Student: The target is a flavin reductase like domain-containing protein from Streptomycetaceae.

Target sequence: MTRAPGPLVAAEQAEKVKQEARAREAFRRVMGSFPTGVTVVTAPADDGPRGMTCSSLTSVCLQPPTLAVCLRTASSTLAAALRQGGFAVNLLHGGAERAARVFSTDVPDRFALVGWRMSEKGLPLLTEDVCAYAQCEVSRTVEAGDHTMVLGAVIDAGVVPGTPLVYAHRSFRPWDVLPITPERPEGGR

Starting minibinder: DRTEPYRDLTPRQQQAYVAILIAGGVEPDEARRLLAAVRAGDGDALDEMEDIMDRPVRDSILQ

Predicted structure:
């Protein structure tokens, strides 16, 4: 038999929830101050590819070449990657903000909105929006709260000309090589 | 001009922006009108579009 908590217990729980919400917002603001690249993590599924935008990419080690991404534990992209034992990391180029938004927004039929192909290794790769990619086998996973860290052993990787897309202050910006000013005079060509 | 990158969007690219706006809570015809205004150089429309588009990203990408 479960009883509703008394007024004092309910008030304590309400304050704890408020404190946790404040801590999460402070954390998000801190992380917003840390510029990252932007990726779309992709994986195959029986009824079509899956993908989600991810800014948590990190290089783990070189021997063997290993990266990690953190994906929501409930995501269909994570489920697809674990079922198939593989995933790709598609690093977005500076003009690809739209692709970043497609894969971070609950839009239907995401892969109809971007250029992509299936690789010879059976992983979906974006074709128009990337400056680099890595194809990975799932090596290990670590559950951490509402996310799962996935280590990927890199089995194929490449780069394509282009500058990367950057995410900072909750905004997308192309990596902009600041010109070494002086600025051009306003009245000159 | 902040609106210039939107002027020459391909049809697929336009469909992507419309889908993003609808997912942000905009009715389909309004989403198309908003994108058309941005493509015509309306900077106030671009401010509105960016605000709508940023809401879902904030909920996903930093988590």
């Amino acid at each position: 038999m479960t009883r509703a908590p008394g007024p004092l217990v309910a008030a304590e729980q309400a304050e704890k929830v408020k404190q946790e919400a404040r801590a999460r917002e402070a954390f998000r603001r801190v992380m917003g101050s840390f510029p990252t690249g932007v990726t779309v993590v992709t994986a195959p599924a029986d009824d079509g590819p899956r993908g989600m935008t991810c800014s948590s990419l990190t290089s783990v080690c070189l021997q063997p070449p290993t990266l990690a991404v953190c994906l929501r534990t409930a995501s269909s992209t994570l489920a697809a990657a674990l079922r198939q034992g593989g995933f790709a990391v598609n690093l977005l180029h500076g003009g690809a903000e739209r692709a970043a938004r497609v894969f971070s927004t609950d839009v239907p039929d995401r892969f109809a909105l971007v250029g992509w192909r299936m690789s010879e290794k059976g992983l979906p790769l974006l074709t128009e929006d990337v400056c680099a990619y890595a194809q990975c086998e799932v090596s290990r996973t670590v559950e951490a709260g509402d996310h799962t860290m996935v280590l990927g052993a890199v089995i194929d990787a490449g780069v394509v000309p282009g500058t990367p897309l950057v995410y900072a202050h909750r905004s997308f910006r192309p990596w902009d090589v600041l010109p070494i000013t002086p600025e051009r005079p306003e009245g000159g060509r | 001009d902040r609106t210039e990158p939107y002027r020459d969007l391909t049809p697929r690219q336009q469909q992507a922006y419309v889908a993003i706006l609808i997912a942000g809570g905009v009715e389909p015809d309004e989403a198309r009108r908003l994108l058309a205004a941005v493509r015509a150089g309306d900077g106030d429309a671009l401010d509105e579009m960016e605000d709508i588009m940023d809401r879902p990203v904030r909920d996903s990408i930093l988590q």

Every effect on binding discussed here, like every structure, comes from computation rather than experiment.

Round 1 is M53F/D54F. In the binder's third helix, Met53 hydrogen-bonds through its backbone to the target's Arg101, and Asp54 forms a salt bridge with that arginine. What happens?

Tutor: The variant scores far below the starting design and cannot be placed reliably. Phenylalanine cannot replace aspartate's charge pairing, which may matter, though either mutation could be responsible.

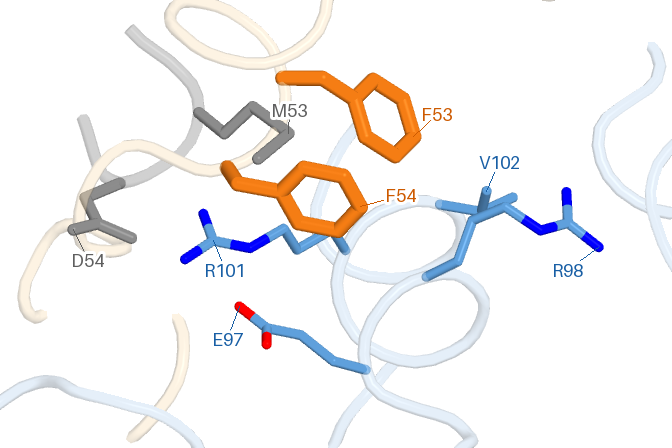
M53F/D54F near the target's Arg98, Arg101 and Val102, with old side chains gray, new ones orange and target residues blue. In every panel, a dashed line is a polar contact in that particular model; only those that persist from model to model count as bonds in the text.

Student: Round 2 is Q13L/D59S. Gln13, in the binder's first helix, lies against the target's Arg98, while Asp59, in the third, grazes target residues Arg28 and Arg72.

Tutor: This underperforms badly in silico. Leu13 still meets the target's Arg98, and Ser59 gains a backbone hydrogen bond to its Arg72, so these contacts don't explain the drop.

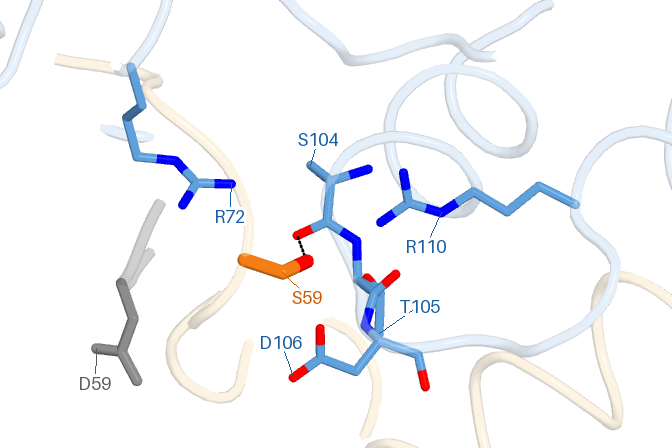
D59S near the target's Arg72, with the old binder laid onto the new pose.

Student: What about A19D/I20E/M53Y in round 3? The binder's Ala19 touches the target's Val107, Ile20 touches its Arg101 and Val102, and Met53 also meets that arginine.

Tutor: The trio is predicted to destabilize the complex severely, leaving no trustworthy arrangement. Putting carboxylates against valines is plausibly costly, but Tyr53 may contribute too.

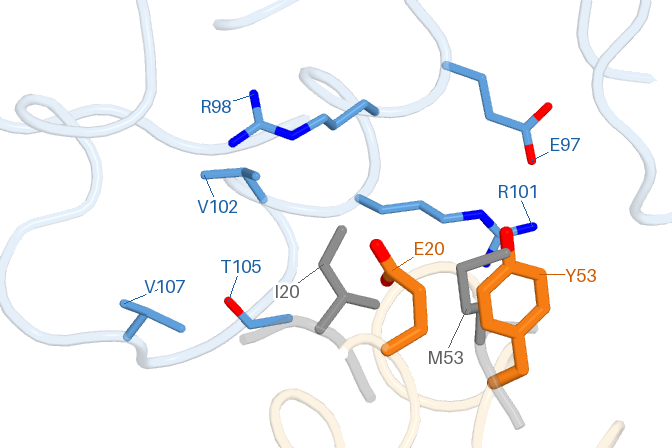
I20E/M53Y near the target's Arg101, Val102 and Val107.

Student: Round 4 tries I20F/D54E, changing the binder's isoleucine beside the target's Val102 and the aspartate paired with its Arg101.

Tutor: It scores far below the baseline, still the starting design, and its position is uncertain. The charge is preserved, so side-chain size or reach at either site may be the trouble.

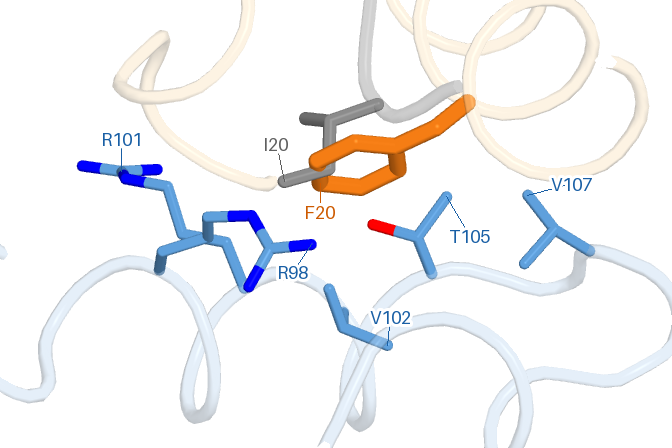
I20F near the target's Arg101, Val102 and Val107.

Student: Round 5 is A19N/V57L/R58E. The binder's Ala19 touches the target's Val107, Val57 rests on its Phe172, and Arg58 just brushes its Arg170.

Tutor: This outperforms the baseline in silico and replaces it. Asn19 keeps the valine contact, Leu57 reaches the target's Thr53 and Ser104 as well as Phe172, and Glu58 forms a salt bridge with its Arg170. The binder also shifts: its Arg12 trades the target's Glu128 for Asp109, and its Gln13 hydrogen-bonds to the backbone of the target's Ala112. Fuller packing and better charge matching could both help, but no mutation is isolated.

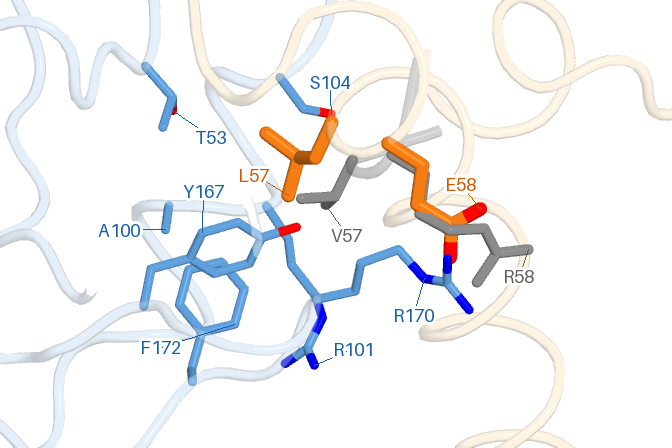
V57L/R58E near the target's Thr53, Ser104, Arg170 and Phe172.

Student: Round 6 brings M53E/I61W. The binder's Met53 now lies along the target's Arg101 and bonds through its backbone to Ser104. Ile61, in the binder's tail, makes a backbone hydrogen bond to the target's Ser55.

Tutor: The pair underperforms by a wide margin in silico, with no dependable binding geometry. Tryptophan may be too large, or glutamate a poor substitute for methionine's nonpolar chain.

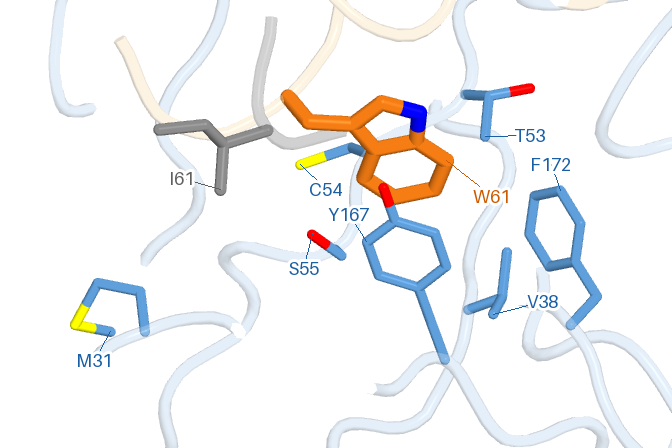
I61W near the target's Thr53, Ser55, Tyr167 and Phe172.

Student: In round 7, L21M/E58F changes the binder's Leu21, which has no consistent target partner, and Glu58, which pairs with the target's Arg170.

Tutor: It scores level with the baseline, which stays. Met21 finds no lasting partner either, while Phe58 lies against the arginine without a salt bridge. That suggests the bridge is dispensable, perhaps because an aromatic ring also suits arginine's flat guanidinium group.

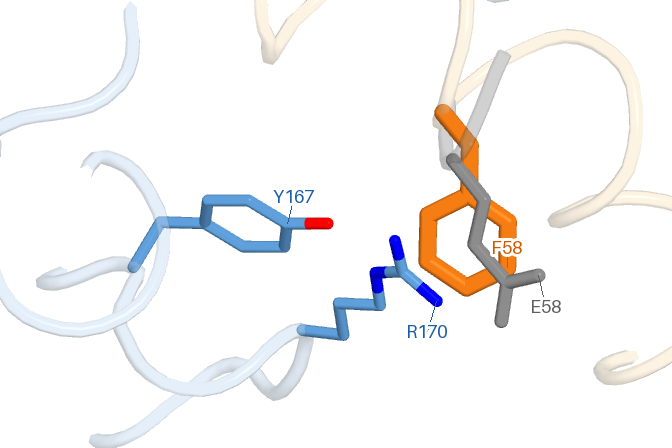
E58F near the target's Tyr167 and Arg170.

Student: Round 8 is A23I/M53I/D54E. The binder's Ala23 touches the target's Thr105, and Met53 and Asp54 both engage its Arg101.

Tutor: A large destabilization of the complex is predicted, and no clear placement emerges. Both variants carrying D54E fare badly, hinting that aspartate's length matters, although neither tests it alone.

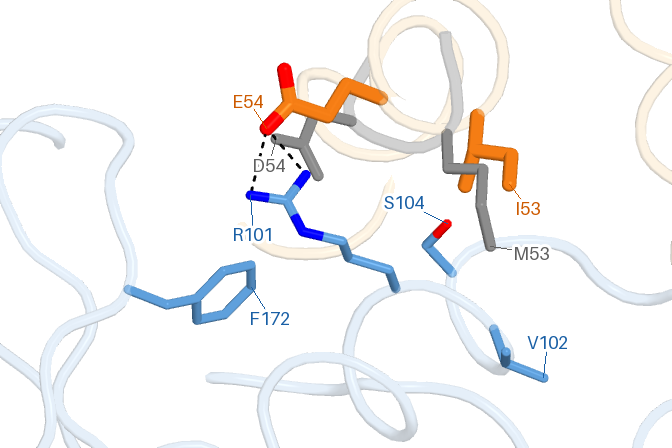
M53I/D54E near the target's Arg101, Val102 and Ser104.

Student: How does Q13S/I20Q do in round 9? The binder's Gln13 bonds to the backbone of the target's Ala112 and touches Leu113, while Ile20 meets the target's Val102 and Val107.

Tutor: It lands far below the baseline, without a credible docked structure. Serine may be too short for that hydrogen bond, and glutamine too polar for the valines.

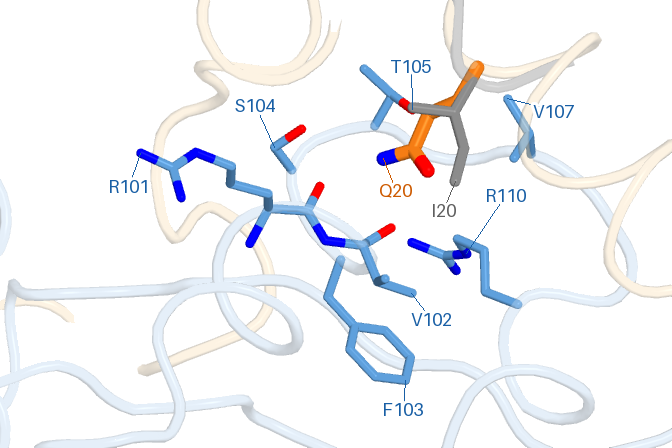
I20Q near the target's Val102 and Val107, with the variant laid onto the earlier design's pose.

Student: Round 10 is R12F/L57D/D59L. The binder's Arg12 pairs with the target's Asp109, Leu57 touches its Thr53, Ser104 and Phe172, and Asp59 skims its Arg28.

Tutor: In silico this underperforms heavily, and where it would sit is unresolved. It removes a salt bridge and puts a charge where leucine met an aromatic ring, either of which could be costly.

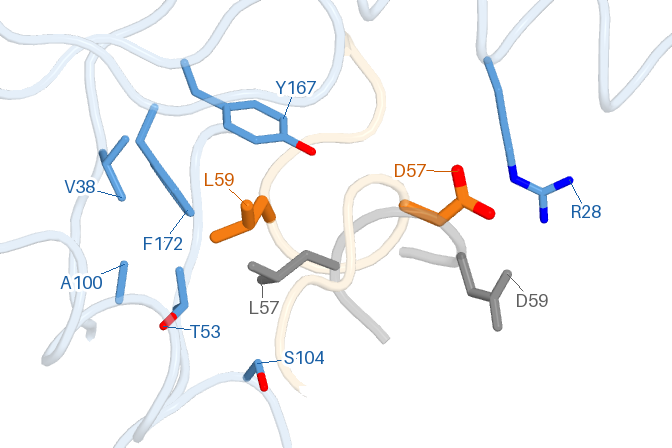
L57D/D59L near the target's Arg28, Thr53 and Phe172, with the variant laid onto the earlier design's pose.

Student: Round 11 tries A16V/I61L. Ala16, in the binder's first helix, touches the target's Asp109 and Leu113, and Ile61 has its backbone bond to the target's Ser55.

Tutor: These mutations are predicted to stabilize the complex and enter the baseline. Val16 adds the target's Arg110 to its neighbors. Leu61 keeps the bond and nestles against the target's Thr53, Cys54, Ser55, Tyr167 and Phe172. Modest changes in nonpolar shape seem to fill both sites better, even though the binder's Ala23 and Pro56 leave the target's Thr105.

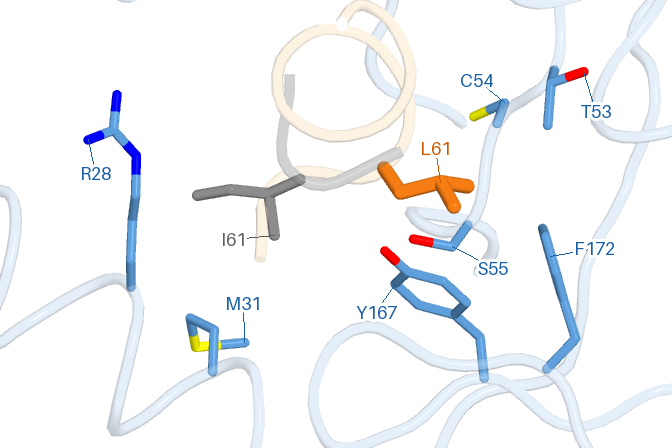
I61L near the target's Thr53, Cys54, Ser55, Tyr167 and Phe172.

Student: Round 12, V16L/L57F/L61V, alters the binder's valine beside the target's Arg110 and both leucines that touch its Phe172.

Tutor: The result scores far below the baseline. Leu16 loses the target's Arg110, Phe57 swaps its Ser104 for Tyr167, and Val61 makes only glancing contact with its Ser55 and His147. The binder's Met53 also loses its backbone bond to the target's Ser104. Everything stays hydrophobic, so shape probably matters, with valine apparently too short at position 61.

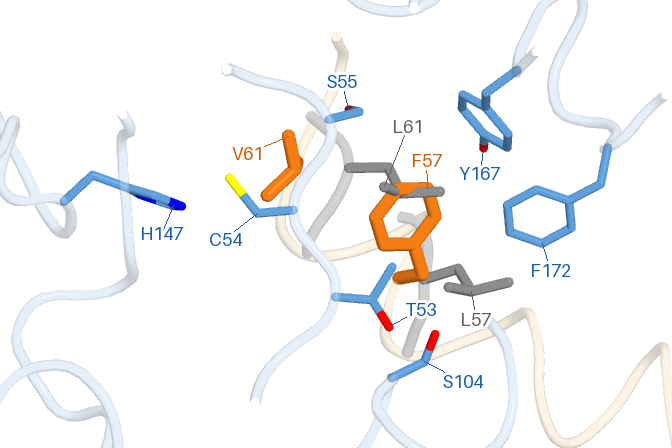
L57F/L61V near the target's Thr53, Ser55, Tyr167 and Phe172.

Student: Round 13 is I20F/E58R. At this point the binder's Ile20 touches the target's Val107, and Glu58 only grazes its Arg170.

Tutor: It underperforms the baseline in silico. Phe20 spreads over the target's Val102, Thr105, Val107 and Arg110, but the binder's Tyr17 loses Val102, and Arg58 brings positive charge near the target's Arg170. Crowding or repulsion could outweigh the broader contact.

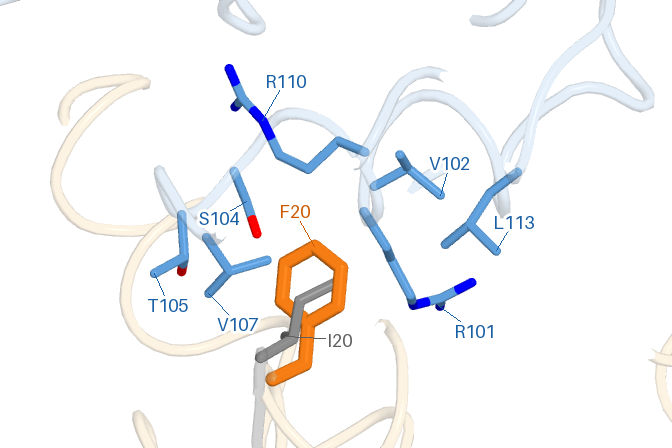
I20F near the target's Val102, Thr105, Val107 and Arg110.

Student: For round 14, P56L/D59K changes the binder's third helix, where Pro56 touches the target's Ser104 and Asp59 brushes its Arg72 and His147.

Tutor: This scores above the baseline and is carried forward. Leu56 rests on the target's Thr105, and Lys59 bonds through its backbone to the target's Arg72. In the binder's tail, Leu62 gains the target's His147, and Gln63 bonds to the backbone of its Phe34, though binder residues 53 and 61 lose their backbone bonds. Removing proline may let the helix and tail settle differently. Ser59 makes the same kind of bond in a poor variant, so that bond alone is an unlikely explanation.

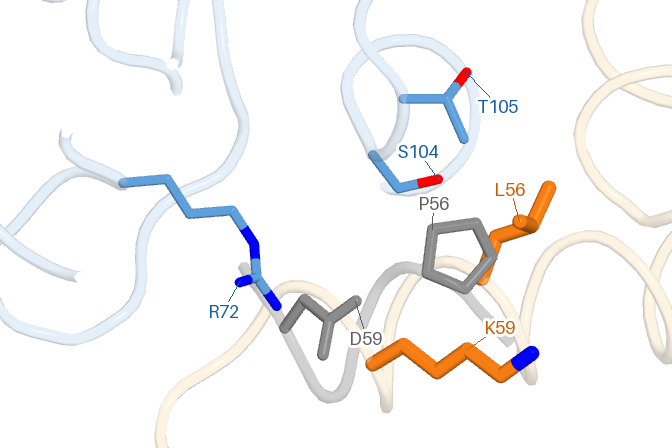
P56L/D59K near the target's Arg72, Ser104 and Thr105.

Student: Round 15 is E50N/L61F. The binder's Glu50 forms a salt bridge with the target's Arg101, and Leu61 sits against its Thr53, Cys54, Ser55 and Tyr167.

Tutor: Predicted stability is about unchanged, so the baseline stands. Asn50 touches the arginine without pairing charges, and Phe61 keeps leucine's partners. The binder's Ser60 gains a bond to the backbone of the target's Thr53, while Gln63 loses the target's Met31. Both mutations may be tolerated, or their effects may cancel.

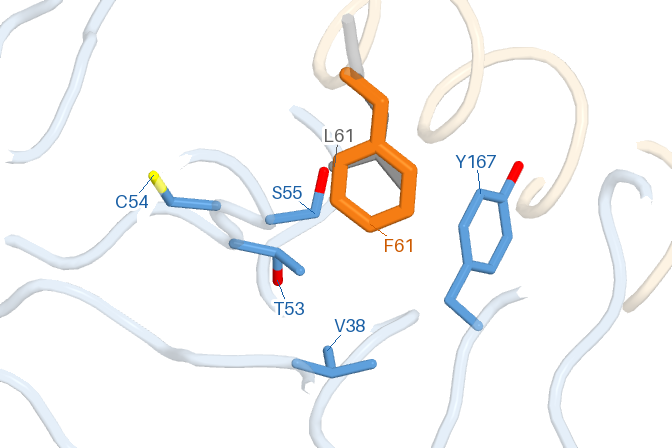
L61F near the target's Thr53, Cys54, Ser55 and Tyr167.

Student: Round 16 combines E50Y/M53R/Q63E. The binder's Glu50 pairs with the target's Arg101, and Met53 touches that arginine and Val102. Its terminal Gln63 hydrogen-bonds to the target's Thr36 and Ser55 and the backbones of Met31 and Phe34.

Tutor: The combination is predicted to destabilize the complex greatly. Tyr50 has no steady partner, Arg53 keeps only the like-charged target Arg101, and Glu63 exchanges the whole network for a backbone bond to the target's Arg72. Glutamate's side chain cannot donate hydrogen bonds to backbone carbonyls as glutamine's can, which may explain part of the loss.

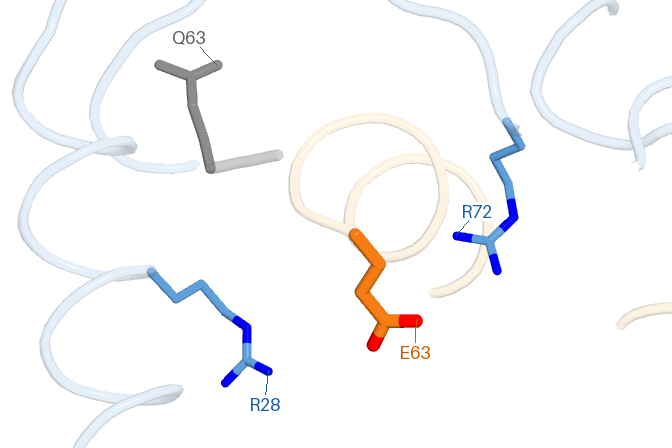
Q63E near the target's Arg28 and Arg72, with the old binder laid onto the new pose.

Student: Round 17 is L57K/L62G. The binder's Leu57 touches the target's Thr53, Ser104 and Phe172, and Leu62 leans on its His147.

Tutor: It scores below the baseline. Lys57 hydrogen-bonds to the target's Tyr167 but loses Thr53 and Phe172, while Gly62 only skims the target's Met31 and Ser55. The new bond probably cannot repay the lost nonpolar contact.

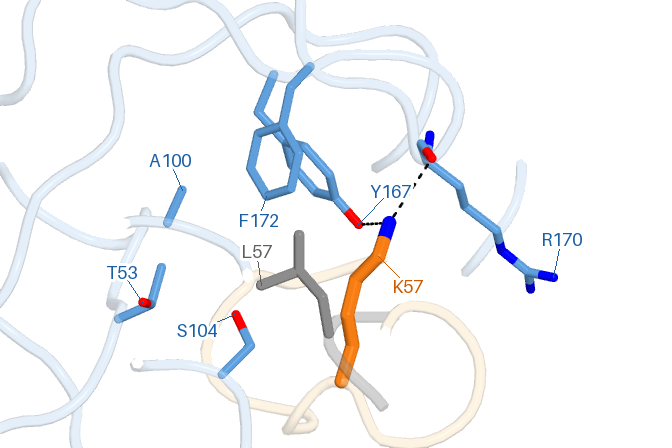
L57K near the target's Thr53, Ser104, Tyr167 and Phe172.

Student: Which design is best overall?

Tutor: The one from round 14, carrying A16V/A19N/P56L/V57L/R58E/D59K/I61L. It scores far above the start, and its interface is predicted with confidence.

Final sequence: DRTEPYRDLTPRQQQVYVNILIAGGVEPDEARRLLAAVRAGDGDALDEMEDIMDRLLEKSLLQ

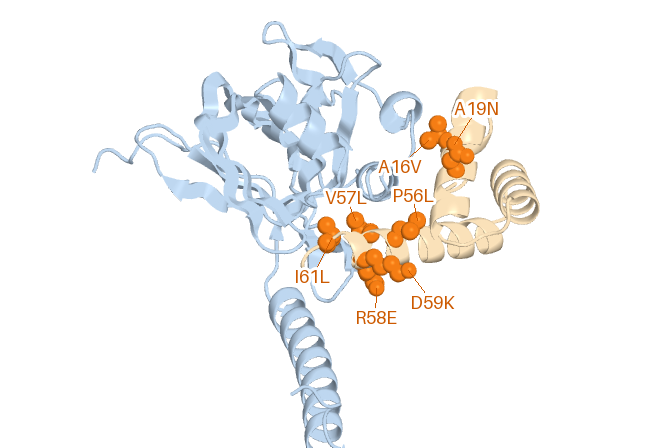
The whole final complex, with the target pale blue, the binder pale orange and side chains that differ from the start shown as orange spheres.

Student: So what does this target want from a binder?

Tutor: In the binder's first helix, the predictions favor Arg12 opposite the target's Asp109, Gln13 at the backbone of its Ala112, a compact valine at 16 against its Leu113, and isoleucine at 20 against its Val107.

In the third helix, they favor Met53 and Asp54 at the target's Arg101, with leucines at 56 and 57 against its Thr105 and Phe172. The salt bridges from binder positions 50 and 58 look more negotiable.

In the tail, they favor leucine or phenylalanine at 61 beside the target's Tyr167, Leu62 at its His147, and glutamine at 63 for hydrogen bonding.

They disfavor charged or polar replacements at binder positions 20, 53 and 57, arginine facing a target arginine, and valine or tryptophan at 61. Because the mutations always come in groups, these preferences remain inferences.